This talk follows a small designed protein, a binder of 63 residues, as it was changed step by step against one target. The target was an IS110 family transposase from Alphaproteobacteria, and the sequence used may be just one of its domains. Enzymes of this family move mobile DNA elements around bacterial genomes.

Every structure and every verdict on binding here was computed; nothing was measured at the bench.

Target sequence: MIDAHSCGSRAKTDRIDAELISRFMAFRPDAGRTLPAQKLRILRALTSKRAQLVETRKRLAAQVKAQQKQGMHAPLEELDEALHSLLDSQIAELESRIEHLIAADDTLARTVQILRLIPGIGPVASTMLIAEMPELEQISGEKAAALTGLAPIAHDSGTLRGKRAIGGGRRSLCHVMFQAALVASYHNPVLKAFADRLRKAGKPHKVIETAVARKLVTIANALCR

Starting design: MDKEELLKEIYETAKEQGYSDEEADKFVLFLEGWDSEKLEFALNFILNNPEKFRYFVKAVLDA

Co-folded model of the target and the binder:
């Protein structure tokens, strides 16, 4: 059972170098190293479950709103509140386990610190990048952006989308990166100017923010190379 | 160092590495929202990893 406080050994913050990049490369599944591959599998499991619970909580909230509009929420209120509280509790527990796993590994902790420098990239986005795109630092920025599969359509059903090597984890990564792009294009003057140019060129909002998300992945790749 | 001093050092370091005034200005603009800890990290990164820094600046300037 991992209930660690986040107060362990804090990594030094004054150096980022080739050593960090080399250690990050050791987490690739094809590297032949068992321990880094096992830690990556555990991290993916935690982030994947968290994403599933977050989506479930979102659906519950939508159902509650629909019931309230129809005046039928009162008979189910106690059950819905209990379920929502359970989901909140489990999401918080997963976040704690993820934080502990990252803090216990100096290389992971340093990589998260680097990624969190990027505008709009918080703890969730940085962790998802590590878990779902461990090859981030070794490929070109163009290829990294292409590999995320930052498609603007995330709600198609019955398509070949899931069969195009976009798994549940990378679909969650796409969603998280789209949200990061919204934050970044609002707060960062360079990324805001980029988004504004696309808007003036008549691009739809979803296309604009997907383009910002691709920029964030390119910057993340550059920081990690 | 405080934020203003760190941003000035980052600007001058980019200039020393061959970036134009306009390129250095845009890069510093990208970093203006960063706190002192992030800026100190960026400066140390630039000084210790000029080859890798080139990729970072290119990604920012192409934005």
């Amino acid at each position: 059972m991992i209930d660690a406080h986040s107060c362990g050994s804090r990594a030094k913050t004054d150096r980022i170098d080739a050593e960090l990049i080399s250690r990050f490369m050791a987490f690739r599944p094809d590297a032949g190293r068992t321990l880094p591959a096992q830690k990556l599998r555990i991290l993916r499991a935690l982030t994947s479950k968290r994403a599933q619970l977050v989506e479930t909580r979102k659906r519950l909230a939508a159902q509650v709103k629909a019931q309230q509009k129809q005046g039928m929420h009162a008979p189910l209120e106690e059950l819905d509140e209990a379920l929502h509280s359970l989901l909140d509790s489990q999401i918080a527990e997963l976040e704690s386990r993820i934080e502990h796993l990252i803090a216990a590994d100096d290389t992971l902790a340093r990589t998260v610190q680097i990624l969190r420098l990027i505008p709009g990239i918080g703890p969730v986005a940085s962790t998802m990048l590590i878990a779902e795109m461990p090859e981030l630092e070794q490929i070109s920025g163009e290829k990294a952006a292409a590999l995320t599969g930052l498609a603007p359509i995330a709600h198609d059903s019955g398509t070949l989308r899931g069969k195009r090597a976009i798994g549940g984890g990378r679909r969650s990564l796409c969603h998280v990166m789209f949200q990061a792009a919204l934050v970044a294009s609002y707060h960062n003057p360079v990324l805001k100017a980029f988004a504004d140019r696309l808007r003036k060129a008549g691009k739809p909002h979803k296309v604009i923010e997907t383009a910002v998300a691709r920029k964030l992945v390119t910057i993340a790749n550059a920081l990690c190379r | 160092m405080d934020k203003e001093e760190l941003l000035k050092e980052i600007y001058e370091t980019a200039k020393e590495q061959g970036y134009s005034d306009e390129e250095a200005d845009k890069f510093v603009l990208f970093l203006e929202g960063w706190d002192s800890e992030k800026l100190e990290f960026a400066l140390n990164f630039i000084l210790n990893n000029p080859e890798k820094f080139r990729y970072f600046v290119k990604a920012v300037l192409d934005a």

The site was built from helices and the loops beside them. On the target, Ile114 and Leu117 offered one greasy patch, while Pro119, Val190, Leu191 and Ile219 offered another. Positive residues, among them Arg197, Lys215 and Arg225, lay around them. The binder met this surface mainly with its second, third and fourth helices. Each design below was made from the current lead, which at first was the starting design.

## Design 1: Lys52Leu

The first mutation was Lys52Leu, in the binder's fourth helix. Judged against the current lead, this variant's predicted hold on the target was far looser. Lys52 had rested against the target's Arg225. With leucine, the model could not settle on a reliable placement, so no new contacts can be described. One plausible reason is that leucine gave up the polar, charged end of lysine at a spot beside a charged residue. The starting design stayed in the lead.

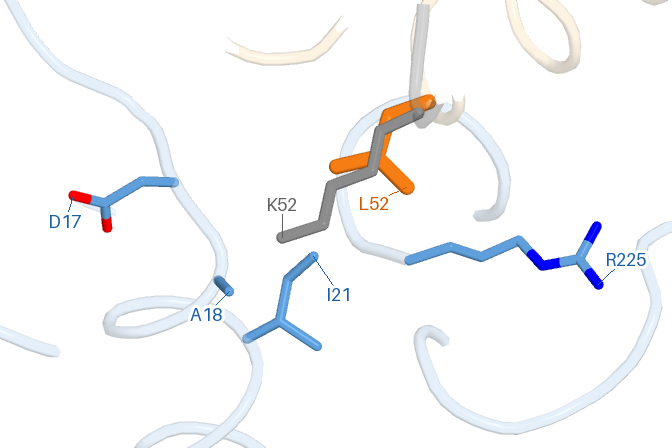
Lys52Leu laid onto the earlier design's pose, with the old side chain in gray, the new one in orange and target residues Asp17, Ala18, Ile21 and Arg225 in blue. Only one of the repeated predictions is pictured each time, with dashes for its possible hydrogen bonds; some don't hold up in repeat predictions, and the text doesn't count them.

## Design 2: Phe30Lys

Next came Phe30Lys, in the binder's second helix. Under this mutation, predicted affinity for the target went down sharply. Phe30 had been buried among the target's Pro119, Asn188, Val190, Leu191 and Ile219, and its backbone had hydrogen-bonded to Asn188. The lysine version had no trustworthy pose. The likely problem was a positive charge placed where the surroundings were mostly greasy. The lead did not change.

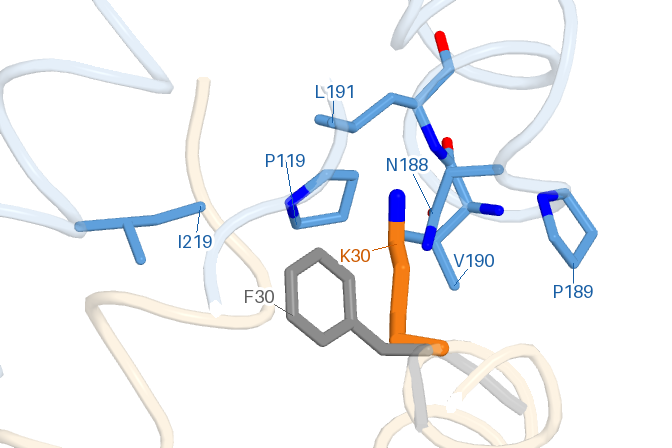
Phe30Lys laid onto the earlier design's pose, near target residues Pro119, Asn188, Val190, Leu191 and Ile219.

## Design 3: Glu37Gln + Lys38Glu + Asn44Gly + Ala59Arg

This design carried four mutations: Glu37Gln, Lys38Glu and Asn44Gly in the third helix, and Ala59Arg in the fourth. Engineered into the current lead, they loosened predicted binding by a wide margin. Glu37 and Asn44 had made no steady contact. Lys38 had leaned on the target's Leu117, and Ala59 had nestled against Thr218 and Ile219. The new interface could not be modelled with confidence. A bulky, charged arginine may have fitted poorly where a small alanine had sat, but the four changes came together and none can be singled out. The starting design was kept.

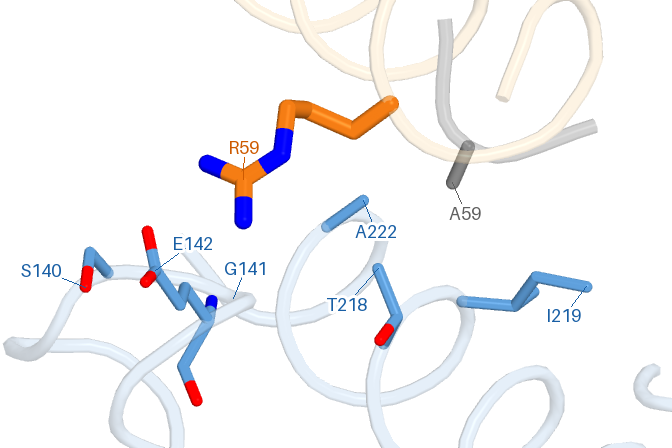
Ala59Arg, one of the four mutations, laid onto the earlier design's pose near target residues Thr218, Ile219 and Ala222.

## Design 4: Lys52Tyr

Position 52 came up again, this time as Lys52Tyr. Had it been adopted, the target would have been held much more weakly, according to the prediction. Lysine's contact with the target's Arg225 was again the one at stake, and again no dependable pose emerged. Tyrosine is large and can hydrogen-bond, but it lacks lysine's positive charge, as leucine did. That shared loss may matter, though the model showed no contacts that could confirm it. The lead stayed put.

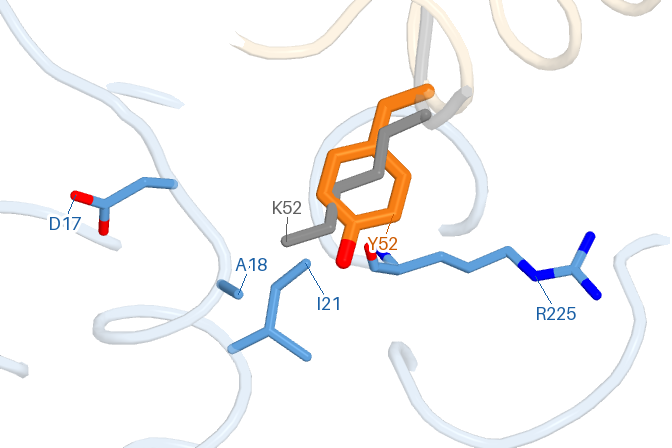
Lys52Tyr laid onto the earlier design's pose, near target residues Asp17, Ala18, Ile21 and Arg225.

## Design 5: Phe30Gln + Glu37Asn + Lys38Val + Ala63Gln

Four mutations came together here: Phe30Gln, Glu37Asn, Lys38Val and Ala63Gln, the last at the binder's very end. Our model suggested that the set badly hindered recognition of the target. Phe30 and Lys38 had the contacts already described, and Glu37 had none that were steady. Ala63 had touched the target's Lys215, and its backbone had hydrogen-bonded to Arg197. No convincing placement came out for the new set. Polar glutamine in Phe30's greasy surroundings is a reasonable suspect, but the design could not separate it from its companions. The starting design remained the lead.

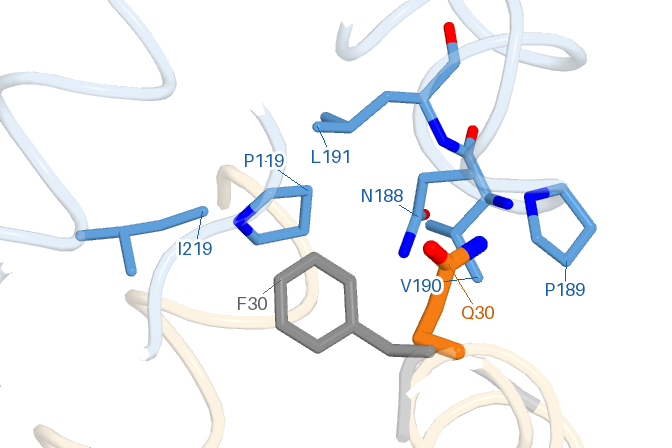
Phe30Gln, one of the four mutations, laid onto the earlier design's pose near target residues Pro119, Asn188, Val190, Leu191 and Ile219.

## Design 6: Lys52Arg

The next mutation was Lys52Arg, which kept the positive charge. Its outcome was a predicted gain in binding to the target. Lys52 had only rested against the target's Arg225. Arg52 kept that contact, and its side chain added a hydrogen bond to Arg225's backbone. Arginine has more hydrogen-bonding groups than lysine, which probably helped. Lys52Arg was carried forward, making this design the current lead.

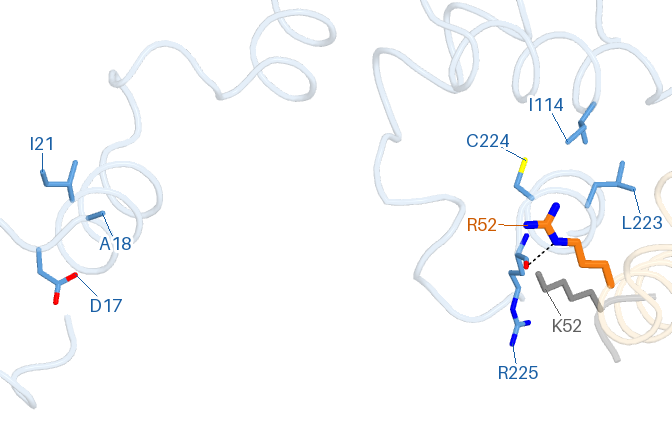
Lys52Arg near target residues Ile114, Leu223, Cys224 and Arg225.

## Design 7: Arg52Gln

With arginine now at position 52, Arg52Gln was tried. Judged against the current lead, the variant's predicted hold was looser. The listed contacts don't explain this: like arginine, glutamine touched the target's Arg225 and hydrogen-bonded to its backbone through the side chain. What did change was that glutamine is shorter and uncharged, and that may be where the loss came from. Arg52 stayed in the lead.

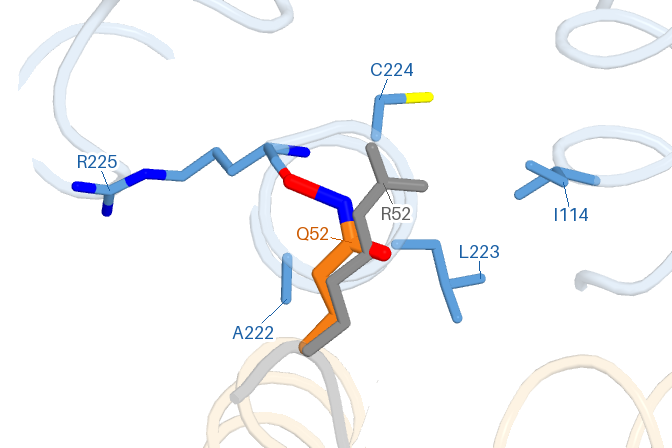
Arg52Gln near target residues Ile114, Ala222, Leu223, Cys224 and Arg225.

## Design 8: Phe45Met

This mutation was Phe45Met, in the binder's third helix. Under it, predicted affinity for the target went up. Phe45 had touched the target's Ile114; Met45 kept that contact and reached Leu223 as well. Around it, Val60 gained packing on Ile219 and a backbone hydrogen bond to Lys215. Arg52 left Arg225 and bonded to the backbone of Leu223 instead, and Ala63 lost its packing on Lys215. Methionine's flexible, greasy chain may have suited the space between Ile114 and Leu223. Phe45Met joined Lys52Arg in the new lead.

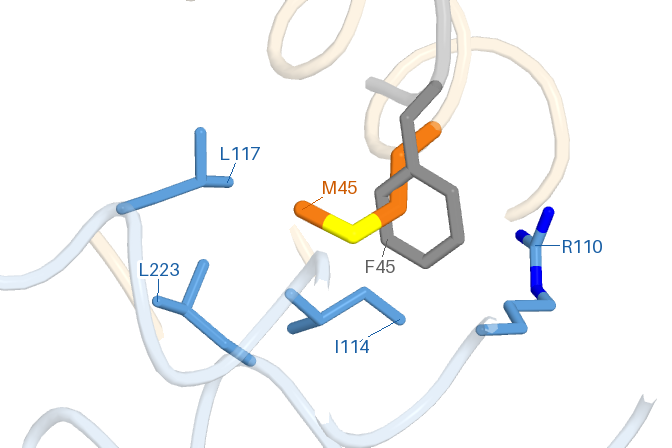
Phe45Met near target residues Arg110, Ile114, Leu117 and Leu223.

## Design 9: Trp34Gln

Trp34Gln changed the loop between the second and third helices. Engineered into the current lead, it loosened predicted binding. Trp34 had packed against the target's Leu117, whereas Gln34 used its side chain to hydrogen-bond to that residue's backbone. Ala42 gained contact with Leu117, but Lys38 lost it and ended up near Arg116, a like charge. Ala59 lost its packing on Thr218 and its backbone bond to Lys215. On its own, the new polar bond perhaps did not repay the lost contacts. Trp34 was retained.

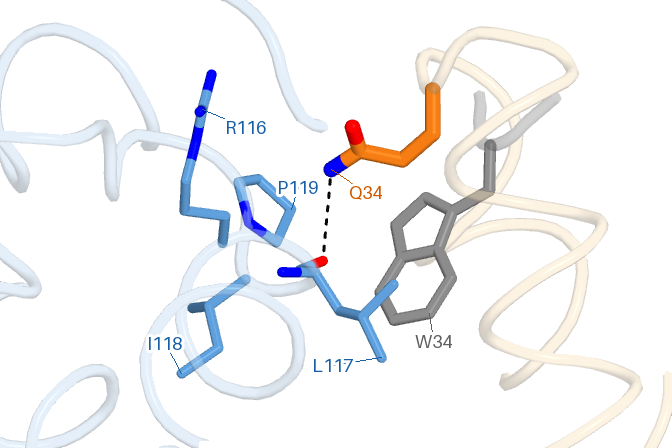
Trp34Gln near target residues Arg116, Leu117, Ile118 and Pro119.

## Design 10: Phe30Leu + Phe41Leu + Tyr55His + Phe56Val

Four aromatic residues changed at once: Phe30Leu, Phe41Leu, Tyr55His and Phe56Val. Should the set have been adopted, the target would have been held much more weakly, by the model's estimate. Phe30 had filled its greasy pocket, Phe41 had covered the target's Gln113, Ile114 and Leu117, Tyr55 had met Ala222 and Arg225, and Phe56 had met Ile219 and Leu223. The changed interface had no pose worth trusting. Smaller side chains may have left these surfaces poorly filled, though no single mutation can be blamed. The lead was unchanged.

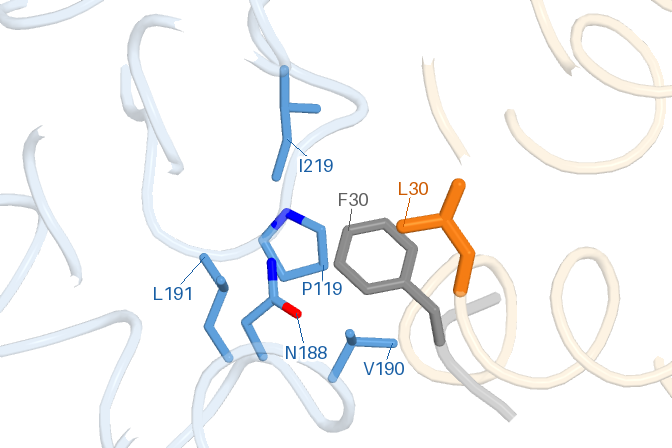
Phe30Leu, one of the four mutations, near target residues Pro119, Asn188, Val190, Leu191 and Ile219.

## Design 11: Phe41Asn

Phe41Asn tested one of those aromatics by itself. Our model suggested that it strongly hindered recognition of the target. In place of phenylalanine's packing on Gln113, Ile114 and Leu117, asparagine made only a fleeting contact with Gln113. Ile46 picked up Leu223, and Arg52 bonded to the backbone of Arg225, but these gains did not make up the difference. A small polar side chain probably could not cover the greasy patch. Phe41 stayed.

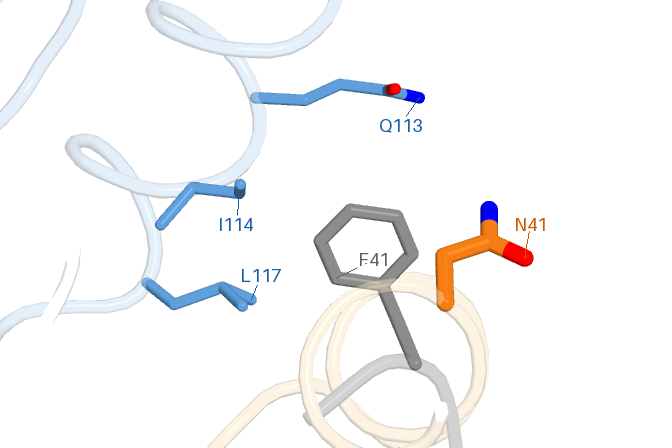
Phe41Asn near target residues Gln113, Ile114 and Leu117.

## Design 12: Phe56His

In the fourth helix, the mutation was Phe56His. The outcome was a large predicted loss of binding to the target. Phe56 had packed on the target's Ile219 and Leu223, and with histidine the model was unsure where anything sat. Histidine is also aromatic, but it is more polar, which may have counted against it beside two greasy residues. Phe56 was kept.

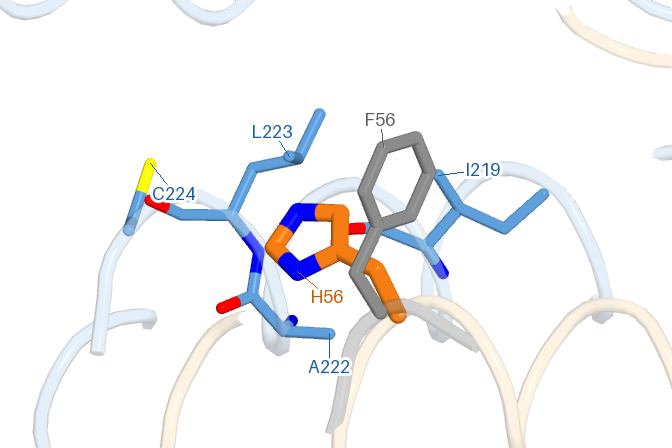
Phe56His laid onto the earlier design's pose, near target residues Ile219, Ala222, Leu223 and Cys224.

## Design 13: Arg52Ala

Arg52Ala cut the side chain at position 52 almost to nothing. Judged against the current lead, the variant's predicted hold was far looser. Arg52 had packed on the target's Leu223 and bonded to its backbone; Ala52 did little more than graze Ala222. Ala59 and Val60 also lost their backbone bonds to Lys215, and Val60 its packing on Ile219. Alanine was probably too short, and had no polar group to replace the lost bond. Arg52 remained.

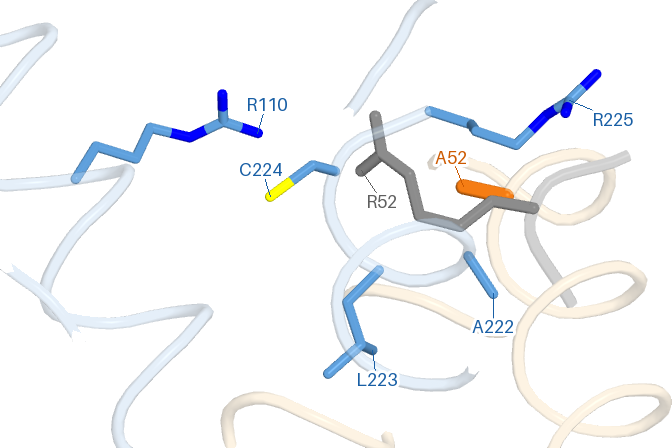
Arg52Ala near target residues Arg110, Ala222, Leu223, Cys224 and Arg225.

## Design 14: Phe30Ser

Phe30Ser returned to the second helix. Under this mutation, predicted affinity fell steeply. The phenylalanine's place among Pro119, Asn188, Val190, Leu191 and Ile219 went to a small polar residue, and the modelled pose could not be relied on. Serine was likely too small and too polar to fill that space. The lead held.

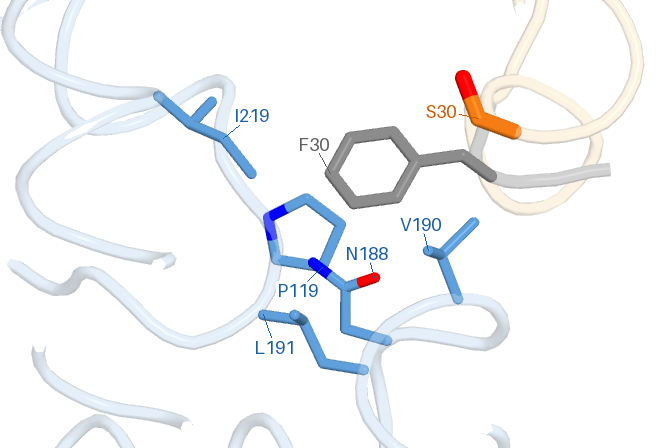
Phe30Ser near target residues Pro119, Asn188, Val190, Leu191 and Ile219.

## Design 15: Thr13Val + Trp34Gln + Asn49Glu + Ala63Val

This design combined Thr13Val in the first helix, Trp34Gln and Asn49Glu in loops, and Ala63Val at the end of the chain. Engineered into the current lead, the four tightened predicted binding. Position 13 had no steady contact before or after. Gln34 again exchanged packing on Leu117 for a side-chain bond to its backbone, and Lys38 again sat near Arg116. Asn49 had hardly met Arg225, whereas Glu49 formed a salt bridge with the target's Arg110. Ala63 had made only slight contact with Phe194 and Lys215; Val63 packed on Val190, Leu191 and Phe194, with a backbone bond to Arg197. Phe41 also gained Arg110. Losses included Phe30's packing on Asn188 and Ala59's backbone bond to Lys215. The opposite charges at Glu49 and Arg110 offer one likely reason, but the credit cannot be divided among the four. All were carried forward.

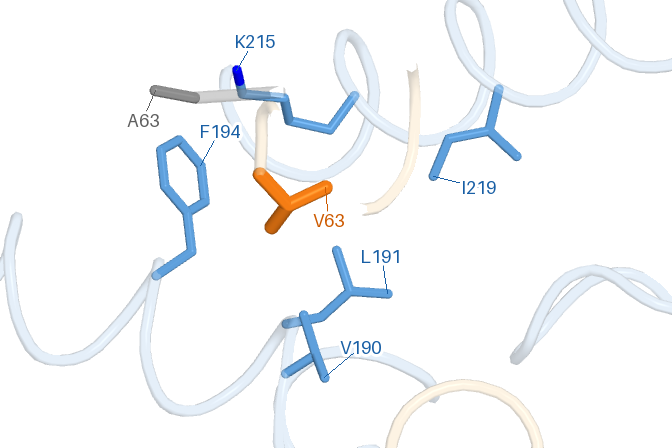
Ala63Val, one of the four mutations, with the old binder laid onto the new pose near target residues Val190, Leu191, Phe194, Lys215 and Ile219.

## Where the designs ended

The last design was the best overall, and its predicted binding was far better than the starting design's. It carried Thr13Val, Trp34Gln, Phe45Met, Asn49Glu, Lys52Arg and Ala63Val.

Final design: MDKEELLKEIYEVAKEQGYSDEEADKFVLFLEGQDSEKLEFALNMILNEPERFRYFVKAVLDV

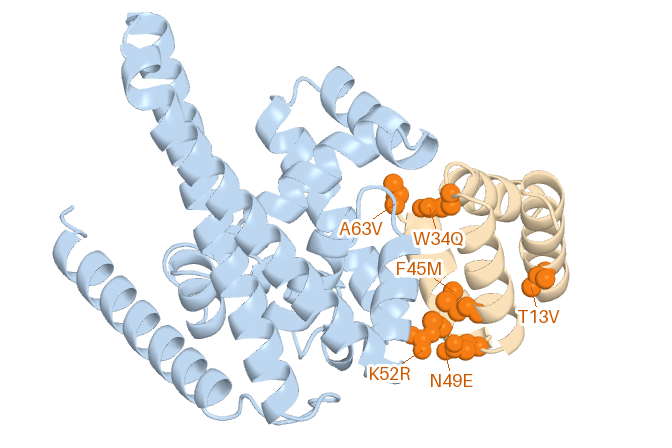
The whole final complex, with the target in pale blue, the binder in pale orange and the side chains that differ from the start as orange spheres.

## What this target wants from a binder

The predictions favored large, greasy aromatics at the core. Phe30 belonged against Pro119, Val190, Leu191 and Ile219: lysine and serine each failed there alone, and glutamine and leucine failed in groups. Phe41, over Ile114 and Leu117, and Phe56, on Ile219 and Leu223, did not tolerate the polar replacements tried singly. Tyr55 changed only within a group, so its own share is unknown.

Position 52 favored a long, positively charged side chain that could also hydrogen-bond. Arginine did better than lysine, glutamine fell short of arginine, and leucine, tyrosine and alanine did much worse than the residues they replaced. At position 45, flexible methionine was preferred to phenylalanine.

Some lessons stay tentative. Glutamate at 49, facing Arg110, and valine at 63, against a greasy patch, look sensible, but they arrived together. Gln34 lost ground alone and was accepted only in that company. Small Ala59 sat close to Ile219, and arginine there was tried only in a group that failed.

The advice the predictions support is to keep the greasy core filled, put polar and charged groups where they have a partner, and avoid small or polar substitutes for the core phenylalanines.